# Nanobody variants against an HPt domain-containing protein

The target is a bacterial HPt domain-containing protein.

Target sequence: MIDWRRVNELKDEIGEEDFGEVAEIFLEEVDEVIARLRSSPDPALYEQDMHFLKGSALNLGFRGLSEICGQNETDAANGQGHQIQLEPVFTTYEQSKLEFMTKC

Starting nanobody, numbered sequentially along the chain: QLQLQESGPGLVKPSETLSLTCTVSGGLIEFVVYYWGWIRQPPGKGLEWIGHIDYEGSPKYNPSLENRVTISVDTSKNQFSLKLSSVTAADTAVYYCARVRRVSLTFDHRGQGTLVTVSS

Here is the predicted structure of the unmutated complex.
């Protein structure tokens, strides 16, 4: 679910105090996109949204989320956005966020 | 601690290219939640947005400047840059580099600023 080696590398690169601030910003920005996907999904935006979620997940070490969003981004780019199921994105994000907040 | 520092010549001749670099420390340019931007303040006037760029090199520019402006990013040096071509005295300003939150488009950090004067 989470790549803890990536998380620790980031902490080492920017410092633990700065890491906490950066992580909070990532989670706020991702929360906003997730909330819009829940309330007002728009398949025309799926490629952009999955790209953003994949990149945010990679930055935070959310490996499970990055894999799901990466596949969804590819599907959207190939004209298969109508087949994308958002619920695995929501479930994986919430589980990853809980693990991250508990162990960080 | 995140810090942004502008560098480049403070004096540029008319018709030449203004070139500035922003060095980022205490943070990483490849963080996808941010854009990296340039703003300026001409003497006695308000702030003007010049443009911003993500780490992948996708820029957005102020339409009034877009034909003269280039913003680029070098993630290997943790730097991004501004080139403004064909400058005139109207381009004299304090130039700031800034970190921009991607979703809200708000500036949450900026540099101290550097005065660039366009003069013969």
């Amino acid at each position: 679910m989470i790549d803890w080696r990536r998380v620790n590398e980031l902490k080492d690169e920017i410092g633990e105090e700065d890491f906490g601030e950066v992580a909070e910003i990532f989670l706020e920005e991702v929360d906003e996109v997730i909330a819009r996907l829940r309330s007002s999904p728009d398949p025309a935006l799926y490629e952009q949204d999955m790209h953003f979620l994949k990149g945010s997940a990679l930055n935070l070490g959310f490996r499970g989320l990055s894999e799901i969003c990466g596949q969804n981004e590819t599907d959207a780019a190939n004209g298969q956005g109508h087949q994308i199921q958002l619920e695995p994105v929501f479930t994986t994000y919430e589980q990853s966020k809980l693990e991250f907040m508990t162990k960080c | 601690q995140l810090q942004l520092q502008e560098s480049g010549p403070g004096l540029v001749k008319p018709s030449e290219t203004l070139s500035l670099t922003c060095t980022v420390s205490g943070g990483l340019i490849e963080f996808v939640v941010y854009y990296w931007g340039w703003i300026r303040q001409p003497p006695g006037k308000g702030l003007e947005w010049i443009g911003h760029i993500d780490y992948e090199g996708s820029p957005k520019y102020n339409p009034s400047l877009e034909n003269r402006v280039t913003i680029s990013v070098d993630t290997s040096k943790n730097q991004f840059s501004l080139k403004l071509s064909s400058v005139t005295a109207a381009d004299t300003a304090v130039y700031y580099c800034a970190r921009v939150r991607r979703v809200s488009l708000t500036f949450d950090h900026r540099g101290q600023g550097t005065l660039v004067t366009v003069s013969s």

Every structure and outcome here is a computed prediction, and none has been checked by experiment.

1. The first step applies p.Tyr34Trp + p.Arg102Ile to the starting nanobody, our initial reference (the best design so far). Binder Tyr34 in CDR1 rests against target Ile25, and binder Arg102 in CDR3 against target Phe52. Predicted affinity is much lower. No reliable binding arrangement emerges, so contacts cannot tell us whether the larger ring or the loss of arginine is responsible.

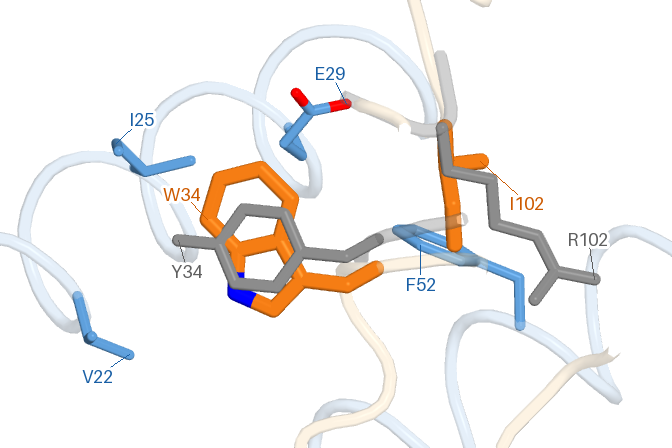
Close-up of p.Tyr34Trp + p.Arg102Ile near target Ile25 and Phe52, with old side chains gray, new ones orange and target residues blue. Throughout, dashed lines are the polar contacts of just the one model drawn; the text goes by what most predictions agree on, which may be fewer bonds.

2. Next comes p.Glu56Asp + p.Val103Phe. In CDR2, Glu56 hydrogen-bonds to target His51; in CDR3, Val103 touches target Glu29 and Glu32 and makes a backbone hydrogen bond to the former. The pair is predicted to destabilize the complex severely and is dropped. The binder's placement is uncertain, but aspartate may be too short, or phenylalanine too bulky.

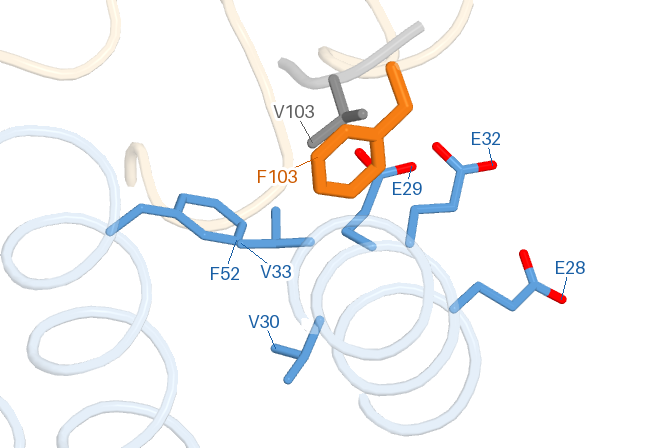
The p.Val103Phe change, overlaid on the reference pose beside target Glu29, Glu32 and Phe52.

3. Both changes in p.Val32Ile + p.Tyr34Phe lie in CDR1. Val32 sits against target Gly55 and Ser56, with a backbone hydrogen bond to Asn59, while Tyr34 meets target Ile25. Predicted affinity is much higher, and this variant becomes the reference. Ile32 keeps valine's contacts and reaches target Phe52, Phe34 stays on Ile25, and binder Arg102 gains a backbone hydrogen bond to target Glu29. An added carbon and a removed hydroxyl plausibly suit these nonpolar neighbours, though their contributions cannot be separated.

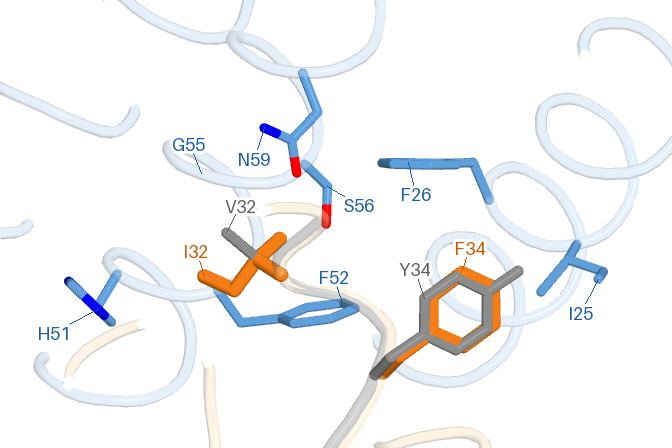
The p.Val32Ile + p.Tyr34Phe changes with target Ile25, Phe52, Gly55, Ser56 and Asn59.

4. In p.Gly26Arg + p.Glu56Thr, the binder replaces a CDR1 glycine that grazes target Asp18 and the glutamate bonded to target His51. The changes are predicted to destabilize the complex greatly, so neither is kept. There is no dependable structure to inspect. Arginine might restrict a loop that needs glycine's flexibility, or threonine might fall short of the histidine.

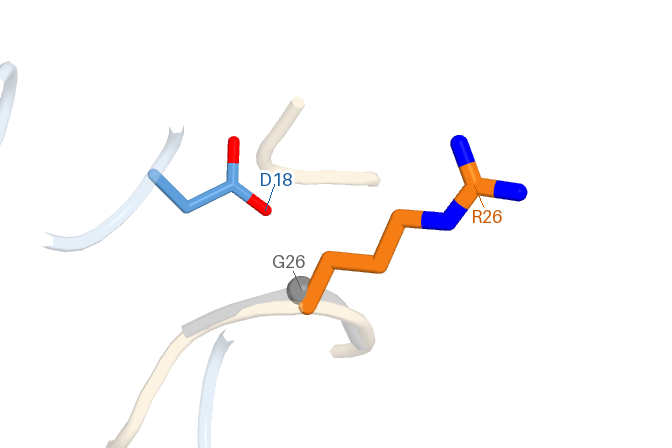
The p.Gly26Arg change on the reference pose, near target Asp18.

5. This step combines p.Glu56Gln + p.Arg101Trp. Glu56 is the partner of target His51, and Arg101 in CDR3 lies along target Ile25 while forming a salt bridge with Glu28. The reference stands, as predicted affinity is far lower. The variant cannot be placed with confidence. Each change removes a charge, and tryptophan cannot form a salt bridge, so lost electrostatic attraction is one possible cause.

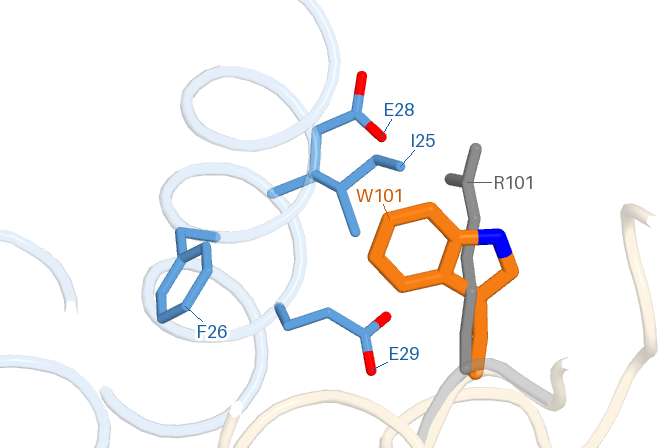
The p.Arg101Trp change on the reference pose, with target Ile25, Glu28 and Glu29.

6. With p.Arg102Lys + p.Val103Gly, adjacent CDR3 residues change together. Both touch target Phe52 and make backbone hydrogen bonds to Glu29, and the valine also nestles against target Glu29, Glu32 and Val33. Much lower predicted affinity rules the pair out. New contacts are unresolved, but glycine removes a packing side chain and may loosen the backbone that supplies those bonds.

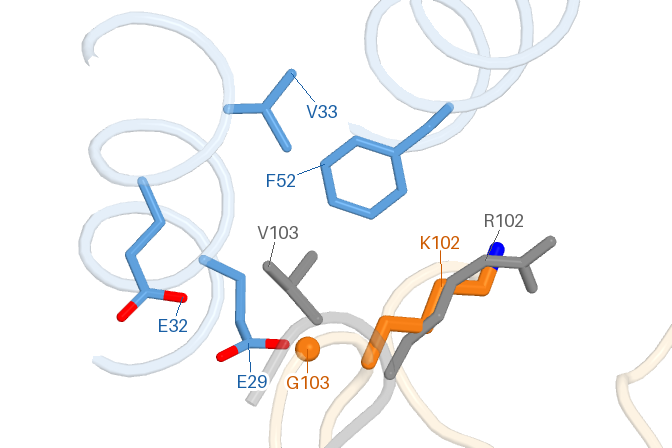
The p.Arg102Lys + p.Val103Gly changes on the reference pose, beside target Glu29, Glu32, Val33 and Phe52.

7. Back in CDR1, the changes are p.Phe31Leu + p.Val33Lys. Binder Phe31 contacts target Leu10, Ile14, Val22, Phe26 and Asn59, and binder Val33 contacts target Phe26, Glu29 and Phe52. The combination is predicted to destabilize the complex strongly and is set aside. No trustworthy pose results. Burying a charged lysine between aromatic rings could be costly, even with a glutamate nearby.

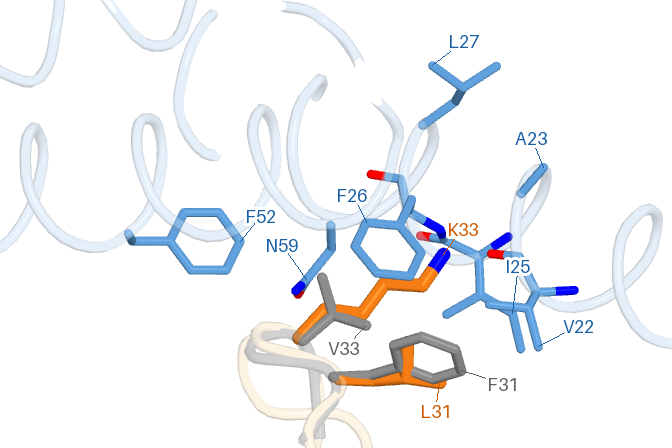
The p.Phe31Leu + p.Val33Lys changes on the reference pose, among target Val22, Phe26, Phe52 and Asn59.

8. The pair p.Phe31Trp + p.Arg101Lys preserves each residue's chemical class. Phe31 occupies the largely nonpolar patch around target Val22 and Phe26, and Arg101 pairs with target Glu28. Predicted affinity is far lower, leaving the reference unchanged. With the binding geometry uncertain, we can only suggest that tryptophan crowds the patch or that lysine poorly imitates arginine's broad, flat tip.

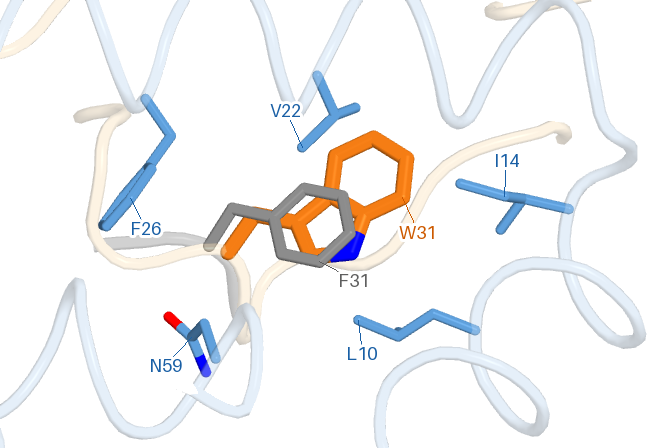
The p.Phe31Trp change with target Leu10, Ile14, Val22, Phe26 and Asn59.

9. The same positions change in p.Phe31Trp + p.Arg101Trp, replacing the ring beside target Phe26 and the arginine that meets target Ile25 and Glu28. This is predicted to destabilize the complex sharply and is not retained. Again the placement is unreliable. Each tryptophan has appeared in another unfavorable pair, but never alone, so either or both could be at fault.

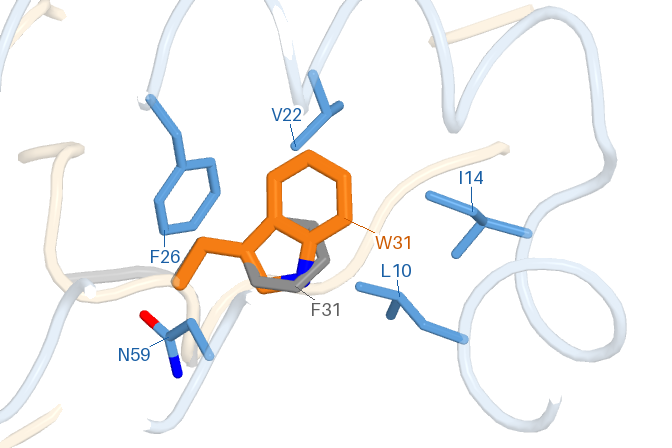
The p.Phe31Trp change on the reference pose, facing target Leu10, Ile14, Val22 and Phe26.

10. Earlier in CDR1 comes p.Gly27Glu + p.Leu28Ile. Gly27 only brushes target Ile14, whereas Leu28 leans on target Glu13 and Ile14. The variant has much lower predicted affinity and is discarded. It yields no credible contacts to examine. The added acid might repel Glu13, or isoleucine's branching near the backbone might disturb the loop.

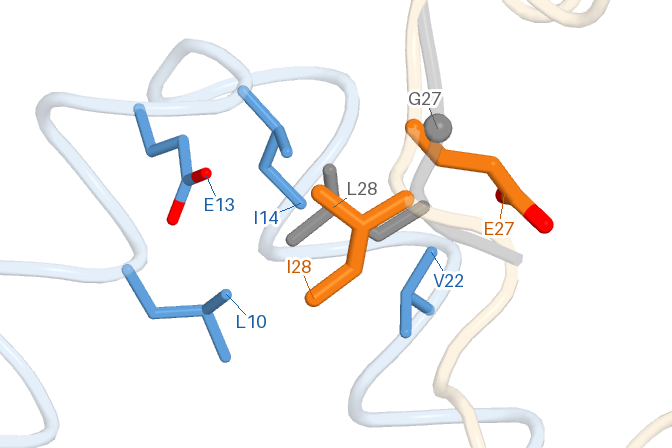
The p.Gly27Glu + p.Leu28Ile changes on the reference pose, near target Glu13 and Ile14.

11. Now consider p.Ile32Leu + p.Arg101Tyr. Binder Ile32 covers target Phe52, Gly55 and Ser56 and has a backbone hydrogen bond to Asn59; binder Arg101 engages target Ile25 and Glu28. Predicted affinity falls far below that of the reference, which stays. The model settles on no convincing arrangement. Tyrosine cannot supply the salt bridge, and leucine's different shape may also matter.

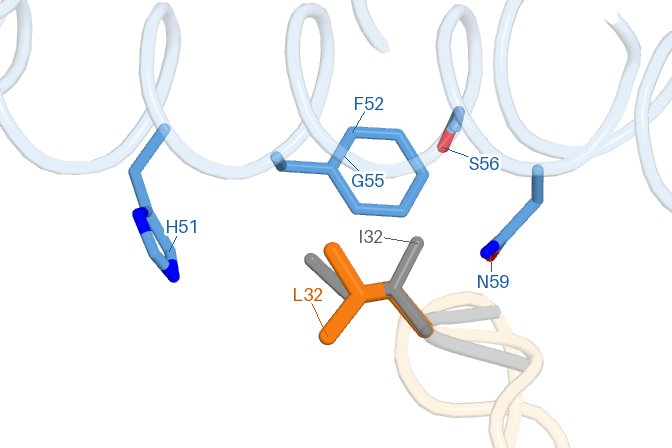
The p.Ile32Leu change on the reference pose, with target Phe52, Gly55, Ser56 and Asn59.

12. The changes p.Glu30Asn + p.Phe31Leu affect CDR1 neighbours. Glu30 lies near the like-charged target Glu13, and Phe31 spans target Leu10, Ile14, Val22, Phe26 and Asn59. Together they are predicted to stabilize the complex, and both enter the reference. Asn30 lightly contacts Asn59, while Leu31 keeps only Phe26 and Asn59. Elsewhere, binder Ile32 reaches target His51, binder Val33 reaches target Ile25, and binder Ser104 gains a backbone hydrogen bond to target Glu29. Relief of charge repulsion, or a small resettling of the loops, could explain the gain. Because Leu31 is tolerated here, Lys33 becomes the likelier problem in step 7.

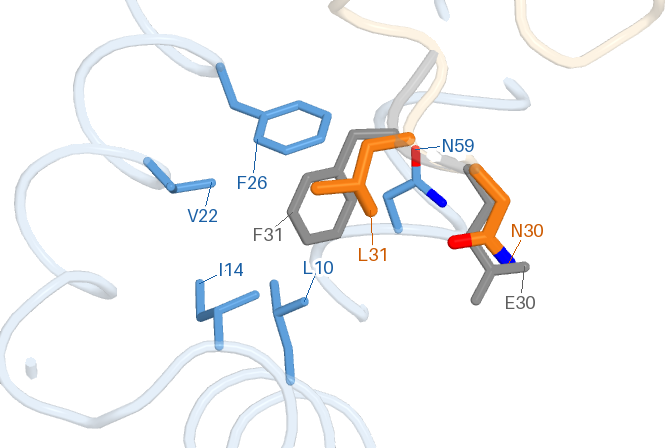
The p.Glu30Asn + p.Phe31Leu changes with target Leu10, Ile14, Val22, Phe26 and Asn59.

13. In p.Pro59Ala + p.Thr106Ile, neither the CDR2 proline nor the CDR3 threonine has a consistent contact with the target. Predicted affinity is higher, and both changes are carried forward. The new residues also lack steady target partners, so contacts do not explain the result. An indirect effect on loop shape is possible.

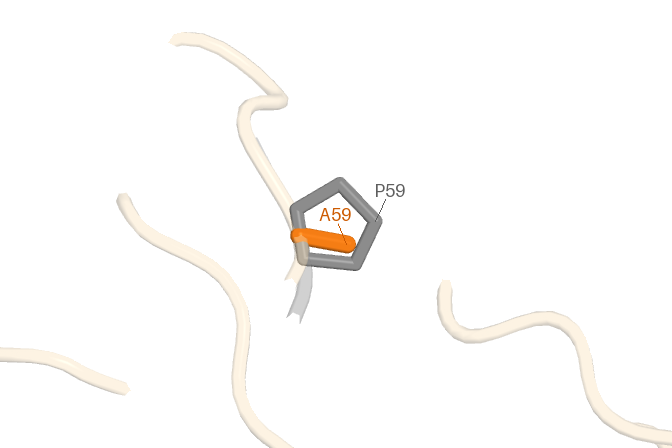
The p.Pro59Ala change, with no target residue near enough to draw.

14. Histidine enters two loops in p.Leu31His + p.Val103His. Binder Leu31 touches target Phe26 and Asn59, and binder Val103 fits among target Glu29, Glu32, Val33 and Phe52. These changes are predicted to destabilize the complex greatly and are left behind. No clear binding mode appears, but polar rings may be poor substitutes for aliphatic side chains at these sites.

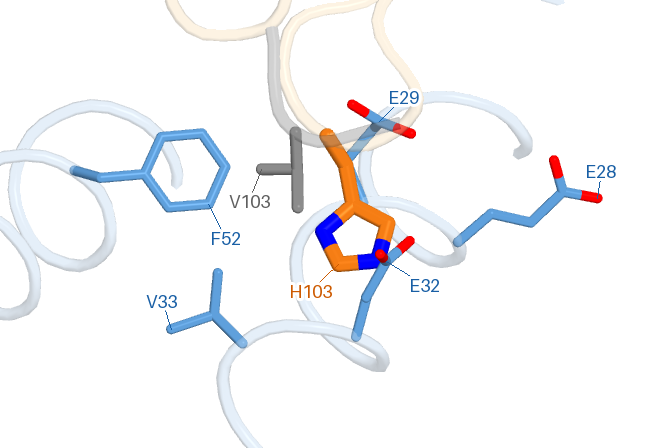
The p.Val103His change on the reference pose, among target Glu29, Glu32, Val33 and Phe52.

15. Both residues altered by p.Phe34Tyr + p.Arg101His rest on target Ile25, and the arginine also pairs with target Glu28. Predicted affinity is much lower, so the reference holds. This variant has no reliable pose, whereas the starting design had one with Tyr34. Suspicion therefore leans toward histidine, which is shorter than arginine and mostly uncharged.

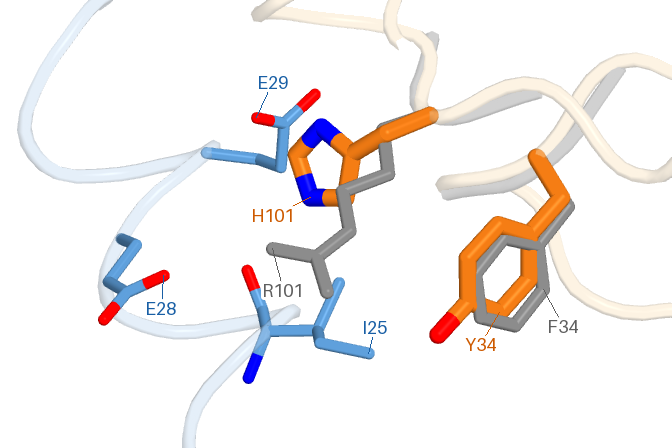
The p.Phe34Tyr + p.Arg101His changes on the reference pose, beside target Ile25, Glu28 and Glu29.

16. In p.Leu31Ile + p.Arg102Gly, the outgoing leucine contacts target Phe26 and Asn59, while the arginine meets target Phe52 and makes a backbone hydrogen bond to Glu29. The pair is predicted to destabilize the complex strongly and is not adopted. Ile31 merely skims target Leu10, Val22 and Asn59, and Gly102 keeps the hydrogen bond but loses Phe52. Binder Ile32 leaves target His51 and Phe52, and binder Val33 leaves target Ile25. A new salt bridge from binder Arg99 to target Glu21 apparently cannot offset the lost packing.

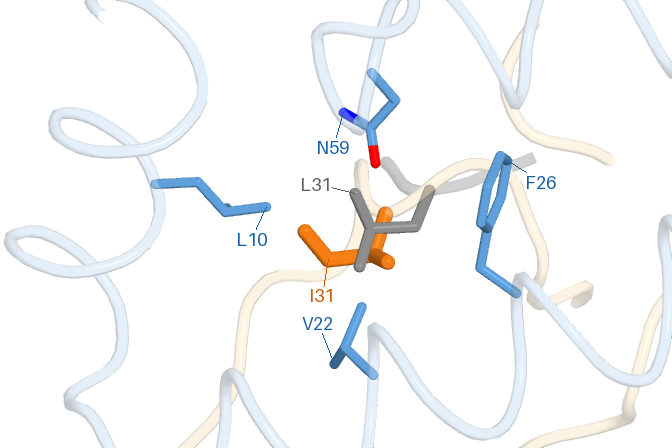
The p.Leu31Ile change with target Leu10, Val22, Phe26 and Asn59.

The best design overall comes from step 13 and carries p.Glu30Asn + p.Phe31Leu + p.Val32Ile + p.Tyr34Phe + p.Pro59Ala + p.Thr106Ile. Its interface is modelled with confidence, and its predicted affinity is much higher than the starting nanobody's.

Final sequence: QLQLQESGPGLVKPSETLSLTCTVSGGLINLIVFYWGWIRQPPGKGLEWIGHIDYEGSAKYNPSLENRVTISVDTSKNQFSLKLSSVTAADTAVYYCARVRRVSLIFDHRGQGTLVTVSS

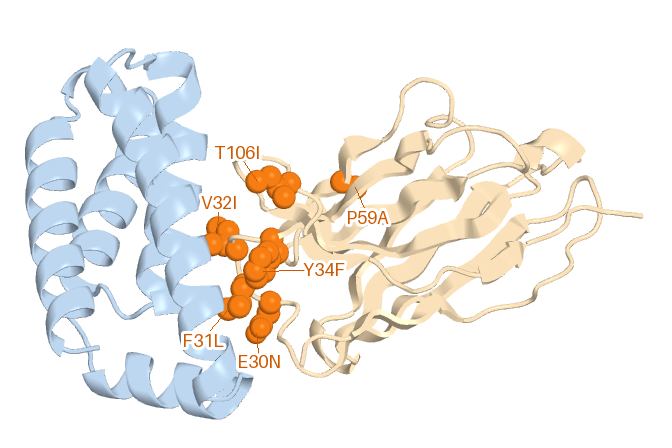
The whole final complex, with the target pale blue, the binder pale orange and side chains that differ from the start as orange spheres.

Against this target, the predictions favor a nonpolar CDR1 stretch, Leu31, Ile32, Val33 and Phe34, covering the helical surface around target Ile25, Phe26 and Phe52, with a backbone hydrogen bond to target Asn59. They favor neutral asparagine at binder position 30, where glutamate sat near target Glu13. Binder Leu28 adds packing against target Glu13 and Ile14, and binder Glu56 hydrogen-bonds to target His51.

In CDR3, the favored design keeps Arg101 for its salt bridge to target Glu28, along with long Arg102 and compact Val103 against target Phe52. Binder positions 102 to 104 make backbone hydrogen bonds to target Glu29. Binder Ala59 and Ile106 are favored together despite lacking steady contacts.

Since all changes came in pairs, advice on any single position is an inference. On the binder, the predictions argue against replacing Glu56 or Arg101, putting a charge at 33, using tryptophan at 31 or 34, placing rings at 103, or trimming 102 or 103 to glycine.